# Fitting a nanobody to a helical face of Helicobacter beta-lactamase

This site on a Helicobacter beta-lactamase posed a mixed chemical problem. Its helices carried positively charged arginine and lysine side chains right beside aliphatic and aromatic ones, so a binder had to cover greasy surface without stranding charges away from water. Every structure and outcome here came from prediction, and no binding was measured.

Target sequence: MCLCGFSSYFDMVKAALKNKNYQKAKEFHSKAESGMCGRKYYRLGLLYFKGDGVVQDRTRAFDYFLKAIKHGEIRAYHALGLIYQYGYERPQDIVRAKRCFEKGAEMGDFVAKIALERLLRSHSYRLRKAS

Starting nanobody: EVQLVESGGGLVQAGGSLRLFCAASGFTLSDYFISWLRQAPGKRREWVALIYGESSTYYADSVKDRFTISRDNAKNTVSLQMNSLKPEDTAIYFCARADFFGSVNYDEDYDYWGQGTQVTVSS

Modelled complex:
Amino acid sequence: MCLCGFSSYFDMVKAALKNKNYQKAKEFHSKAESGMCGRKYYRLGLLYFKGDGVVQDRTRAFDYFLKAIKHGEIRAYHALGLIYQYGYERPQDIVRAKRCFEKGAEMGDFVAKIALERLLRSHSYRLRKAS
Amino acid sequence: EVQLVESGGGLVQAGGSLRLFCAASGFTLSDYFISWLRQAPGKRREWVALIYGESSTYYADSVKDRFTISRDNAKNTVSLQMNSLKPEDTAIYFCARADFFGSVNYDEDYDYWGQGTQVTVSS
């Protein structure tokens, strides 16, 4: 359950960054993180992954997706799996990608199930054909 | 500019068929999740079908085996073939796009929506 005003603090972060007030942007960002629920962490992860209204930072996006999972947001498993699968600002790790997609699929996330199926087909074909 | 435009809605008798189209502009369809959703009068919007990539399709249980989602990359369109229509299929049908990196669990997961096309199934 999300009890805090998500858009209020993140509008303030965007405004502070637009005005190049980086100290206030950090302060508002810290306040936005306190009292966050998994849904808000997940959306922060998406924002930083894409660089939508913020400077793209895929390492920070990864950390936000981890926080989202810790707060019960199952959609973040798919996002984490993709980061591991393709190595976005970190080493590729197919084993961890598979585990992430499996967990998301087990918890009912359609896109994690799709991603798992795609991973298994490409990985299985390469493994079966390698000598 | 990203846009989705639905068409093909109309009035049809129960047991009949209808094909809806979703024309996309400003992006490549195969790079995204594309869903059909519908909203009947007085009800919450519900997910109907999803297509991603070359052959990944998924359907709600209520429309499985009656509806077929497909994609035409040359025309950059997604279609929904609806067969054996029932009065309970009456709704405004929307197509919506979700980022490959995102999800499709909630309406907020879709970043672009068409304006919808009305399907009315008479008994």

Residues are numbered sequentially along each chain, without an antibody numbering scheme. Every change was made in the binder, on the best design so far, called the template.

## 1. F101T and E108W

In the binder's CDR3 loop, Phe101 lay against target Phe49 and Leu82, while Glu108 formed salt bridges with target Arg39 and Arg75. The predicted binding outcome for F101T with E108W, relative to the starting template, was a large loss. The design had no reliable placement. Losing hydrophobic bulk or losing negative charge could each have been responsible.

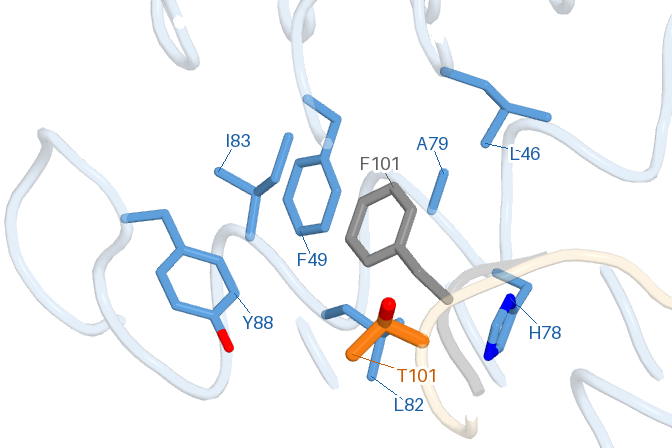
F101T near target Phe49, His78 and Leu82, with the old side chain gray, the new one orange and target residues blue. Throughout, dashed lines are the polar contacts of just the one model drawn; the description keeps to bonds found in a majority of the models.

## 2. E108Y

This change replaced only Glu108, the partner of target Arg39 and Arg75. In terms of predicted binding, E108Y was a long step backward from the template. The pose became uncertain, probably because a neutral ring could not stand in for a carboxylate between arginines.

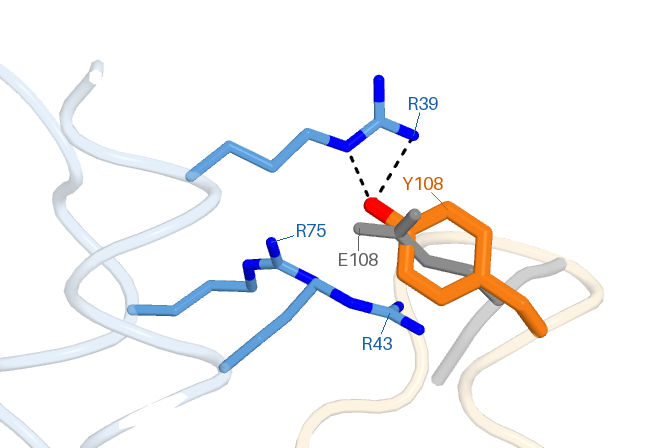
E108Y beside target Arg39, Arg43 and Arg75.

## 3. G102V and S103Q

In CDR3, Gly102 made a backbone hydrogen bond to target His78, and Ser103 rested on target Arg75 while hydrogen bonding to target Asp109. G102V with S103Q amounted to a severe downgrade in modelled binding. No trustworthy interface emerged. Both residues grew, suggesting crowding, though neither could be blamed individually.

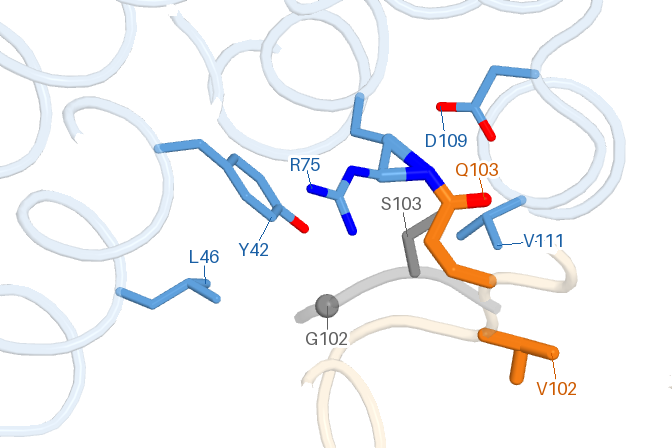
G102V and S103Q among target Tyr42, Leu46, Arg75 and Asp109.

## 4. G102E

Here Gly102, with its backbone bond to target His78, alone received an acidic side chain. For G102E, the computed binding verdict was strongly unfavorable against the template. The binder could not be placed with confidence. Despite nearby target Lys50, glutamate may have been too long, or too costly to strip of water.

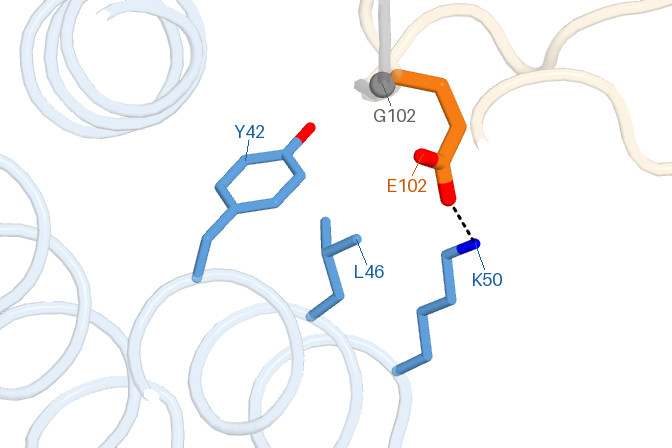
G102E with target Tyr42, Leu46 and Lys50.

## 5. S103N

Ser103, which touched target Arg75 and Asp109, exchanged its hydroxyl for a larger amide. Put simply, S103N was predicted to make the binder hold far less tightly than the template. Its binding geometry was unresolved. Asparagine can also hydrogen bond, so serine's size and reach probably mattered beyond polarity alone.

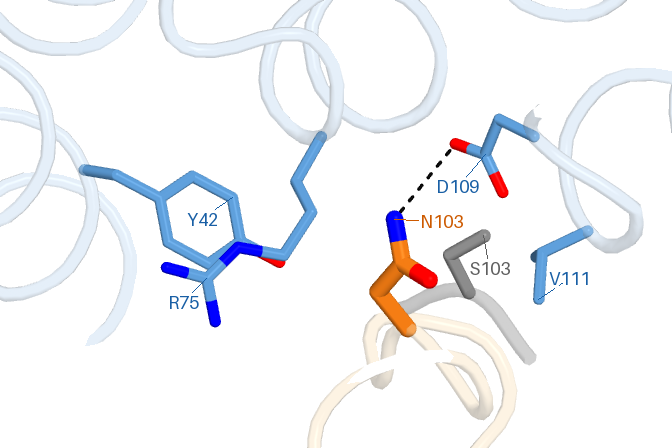
S103N near target Tyr42, Arg75, Asp109 and Val111.

## 6. G102S

Gly102, bonded through the backbone to target His78, now received a short polar side chain. The G102S design was expected to bind more strongly than the template. Ser102 kept that bond, and binder Asn105 gained a hydrogen bond to target Asp109. Serine may have restrained the loop while remaining small enough to fit. This design became the template.

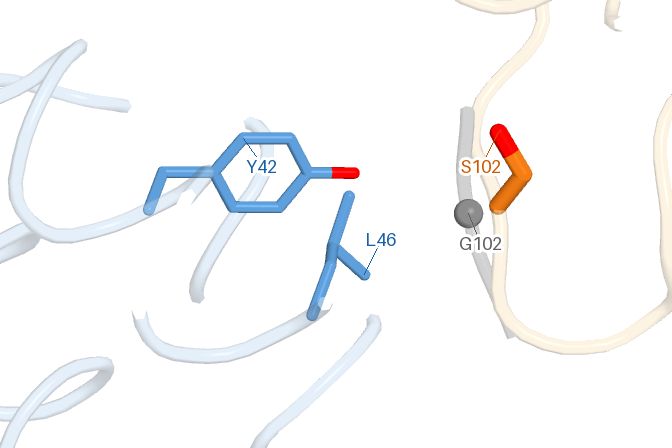
G102S beside target Tyr42 and Leu46.

## 7. V104S

In the new template, CDR3 Val104 sat against target Phe110 and Val111. Measured against that template's prediction, the outcome for V104S was a large loss of binding. No dependable pose remained. A hydroxyl was probably a poor match for this nonpolar patch.

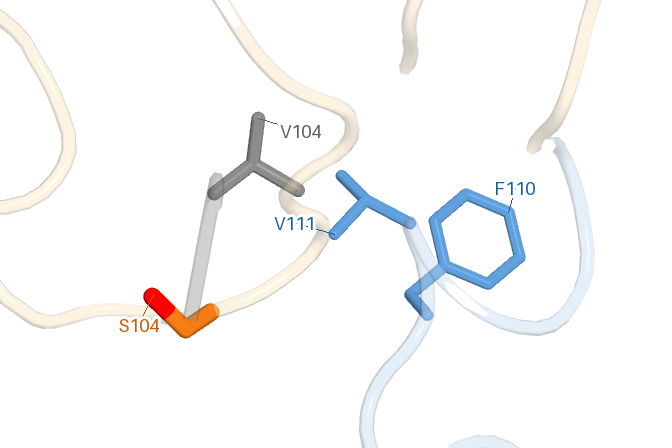
V104S laid onto the template's pose, beside target Phe110 and Val111.

## 8. V104Y and E108R

Val104 covered target Phe110 and Val111, and Glu108 in this template paired with target Arg39, Arg43 and Arg75. In modelled binding, V104Y with E108R was a major step backward. The complex was too uncertain to read. Arginine facing arginines suggested repulsion, but tyrosine's bulk could also have contributed.

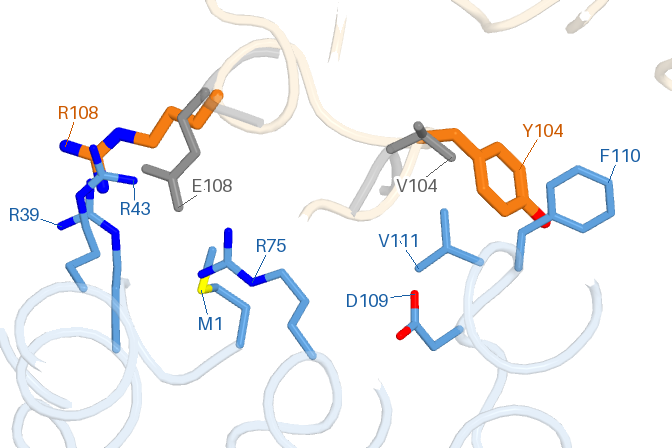
V104Y and E108R overlaid on the template's pose, with target Arg39, Arg43, Arg75, Phe110 and Val111.

## 9. S102F

An aromatic residue replaced Ser102, the backbone partner of target His78. S102F was a steep downgrade from the template in predicted binding. It yielded no convincing pose. Together with the glutamate result, this suggested limited room at position 102.

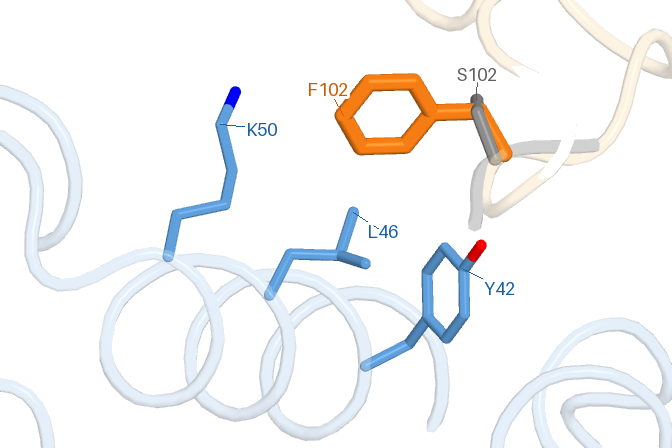
S102F near target Tyr42, Leu46 and Lys50.

## 10. S56Y and S103W

Ser56 in CDR2 only grazed target Arg118, whereas Ser103 engaged target Arg75 and Asp109. For S56Y with S103W, the predicted verdict was heavily unfavorable relative to the template. The binder found no well-defined position. Tryptophan was the likelier culprit, given the S103N result, but this design did not separate the changes.

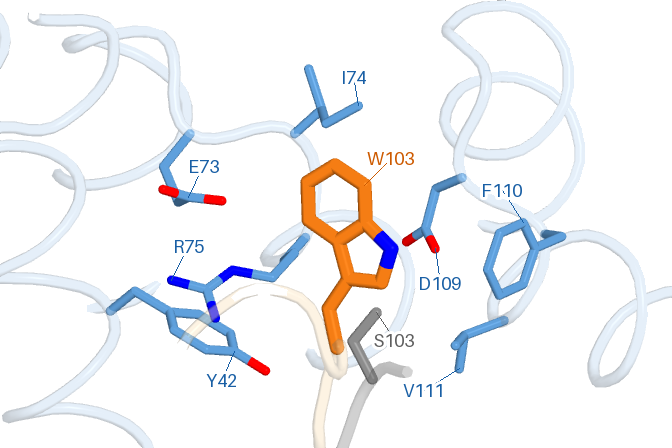
S103W among target Tyr42, Ile74, Arg75, Asp109 and Phe110.

## 11. F100P and S102N

CDR3 Phe100 leaned on target Leu82 and Tyr86, and Ser102 held its backbone bond to target His78. Together, F100P and S102N were predicted to make the binder stick more tightly than the template.

Pro100 only brushed target His78 and Leu82, but Asn102 hydrogen bonded to target Lys50. Binder Phe101 gained a backbone bond to target His78, while binder Asn105 lost its bond to target Asp109. Proline may have preorganized the loop as asparagine reached a new partner, though neither change was tested alone. Both were carried forward.

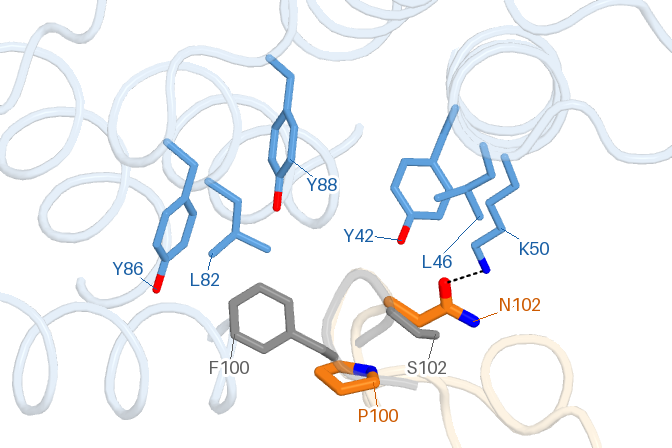
F100P and S102N with target Leu46, Lys50, Leu82 and Tyr86.

## 12. Y106M

Tyr106 in CDR3 lay against target Arg75. For the Y106M design, expected binding was weaker than the template's. Methionine still touched that arginine, so the contacts did not explain the loss. An aromatic ring may suit the flat, cationic guanidinium group better than a flexible thioether does.

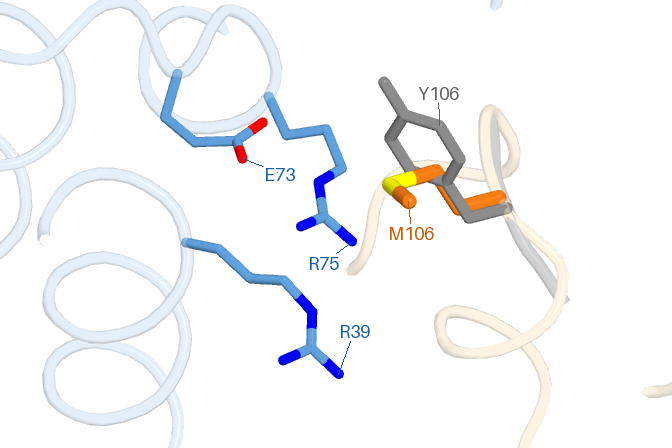
Y106M beside target Arg39, Glu73 and Arg75.

## 13. F101I

Phe101 now nestled among target Leu46, Phe49, Phe65, Ala79, Leu82 and Ile83, with a backbone bond to His78. The computed binding outcome for F101I, compared with the template, was a gain.

Ile101 lost contact with target Phe65 and Ile83 but kept the rest, including the backbone bond, so added contact could not account for the gain. Perhaps the smaller hydrophobe occupied the pocket with less strain. F101I joined the template.

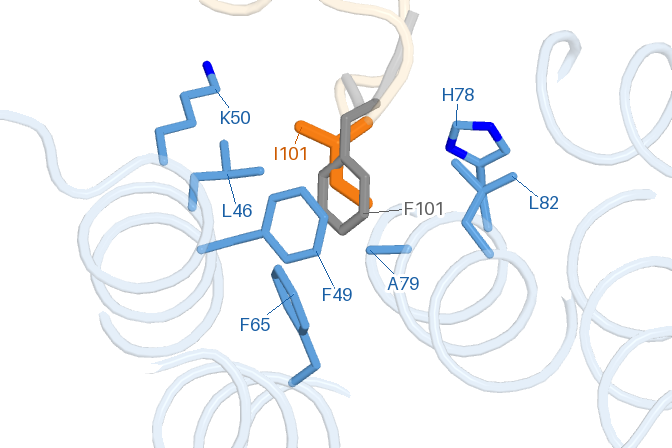
F101I among target Leu46, Phe49, Phe65, Ala79 and Leu82.

## 14. L50I and D109T

Binder Leu50 in CDR2 scarcely reached target Ile114, and the binder's own Asp109, in CDR3, formed a salt bridge with target Arg75. In terms of predicted binding, L50I with D109T fell far behind the template. No reliable arrangement was found. Removing the charge seemed a likelier cause than the conservative leucine swap, although neither was isolated.

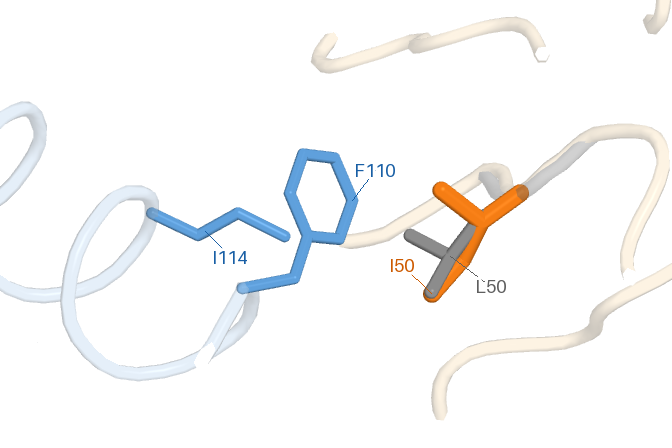
L50I laid onto the template's pose, near target Phe110 and Ile114.

## 15. Y58A

Tyr58 in CDR2 covered target Phe110 and Ile114 and hydrogen bonded to target Glu117. Y58A was a downgrade from the template in modelled binding. Alanine kept only a glancing contact with target Ile114. Binder Phe33 picked up target His78, but that apparently did not repay the lost ring and hydroxyl.

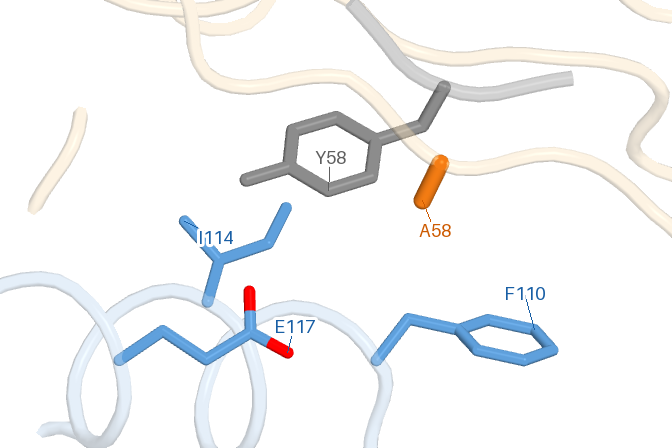
Y58A with target Phe110, Ile114 and Glu117.

## 16. D99S

CDR3 Asp99 rested against target Lys50, though without the salt bridge it had made in the starting design. For D99S, the predicted binding verdict was neutral. Serine hardly reached the lysine, suggesting that this contact contributed little by this stage. The template kept Asp99.

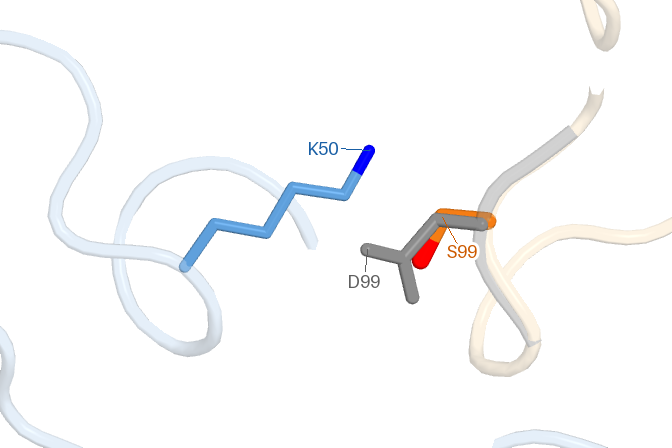
D99S beside target Lys50.

## 17. S103W

Ser103 now made a backbone bond to target Tyr42, besides touching target Arg75 and hydrogen bonding to target Asp109. On its own, S103W was predicted to make the binder hold far less tightly than the template. No credible pose survived. Tryptophan thus needed no help from S56Y to do harm, probably by overfilling a tight polar site.

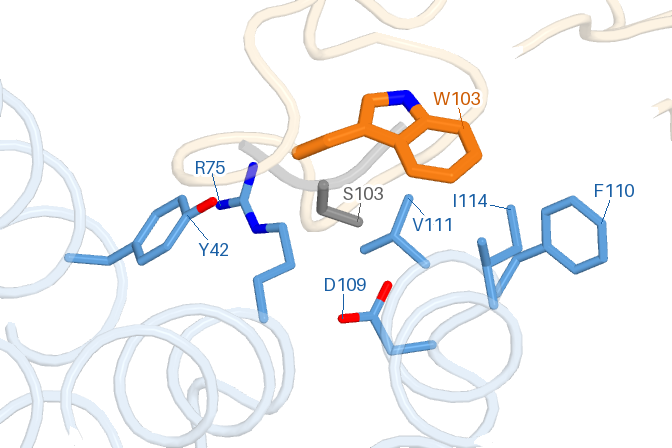
S103W overlaid on the template's pose, with target Tyr42, Arg75, Asp109 and Val111.

## 18. N102G and V104A

Asn102 hydrogen bonded to target Lys50 and, through the backbone, to His78, while Val104 touched target Val111. With N102G and V104A, binding was expected to be on par with the template's.

Gly102 kept only the bond to target His78, and binder Ile101 lost its own. Ala104 settled on target Phe110, as did binder Leu50 and Asn105. The new packing may have offset the lost bonds, but the separate effects were unknown. Neither change was kept.

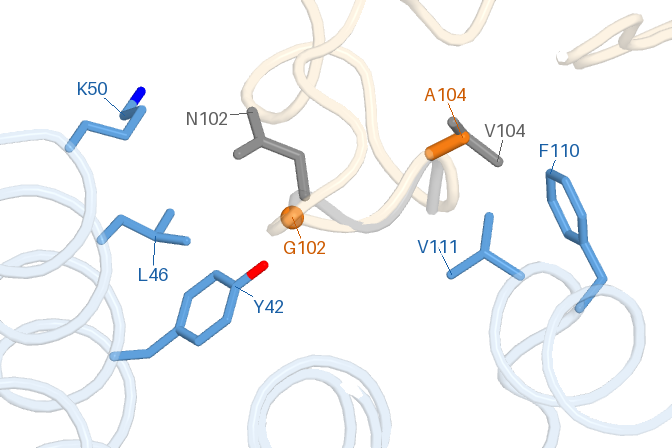
N102G and V104A near target Tyr42, Lys50, Phe110 and Val111.

## The final design and what the target favored

The best of the series was design 13, which differed from the start by F100P, F101I and G102N. It ranked far above the start in predicted binding, and its interface was modelled with confidence.

Final nanobody: EVQLVESGGGLVQAGGSLRLFCAASGFTLSDYFISWLRQAPGKRREWVALIYGESSTYYADSVKDRFTISRDNAKNTVSLQMNSLKPEDTAIYFCARADPINSVNYDEDYDYWGQGTQVTVSS

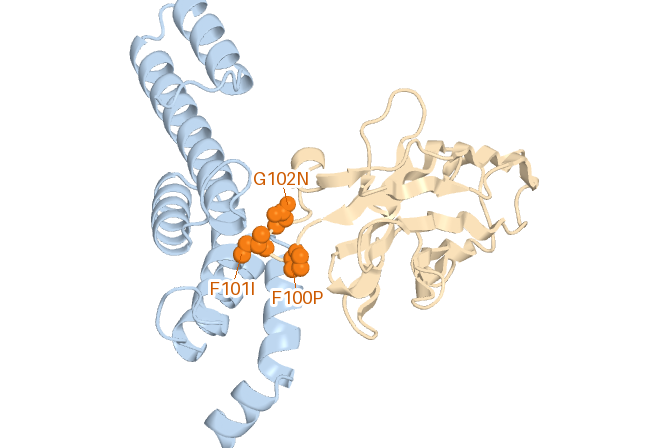
The whole final complex, with the target pale blue, the binder pale orange and the side chains that differ from the start as orange spheres.

The predictions favored a binder whose CDR3 answered both chemistries of the site. At binder position 101, a hydrophobe suited the pocket formed by target Leu46, Phe49, Ala79 and Leu82, with isoleucine preferred to phenylalanine. Around it, the loop made backbone bonds to target His78, and Pro100 with Asn102 was the favored pairing. Position 102 accepted glycine, serine or asparagine, position 103 accepted none of the replacements tried for serine, and position 104 suited a small nonpolar residue.

Facing the target's arginines, the predictions favored an acid at binder position 108, probably another at 109, and tyrosine at 106. Outside CDR3, binder Tyr58 supplied a ring for target Phe110 and Ile114 and a hydrogen bond for Glu117. Binder Phe33, Trp47 and Tyr52 also made contact but were never varied, and Asp99 appeared replaceable. The changes to avoid, by these predictions, were long or bulky side chains at 102, anything larger than serine at 103, a polar residue at 104, removal of the acids facing target Arg75, and loss of the tyrosine at 58 or 106.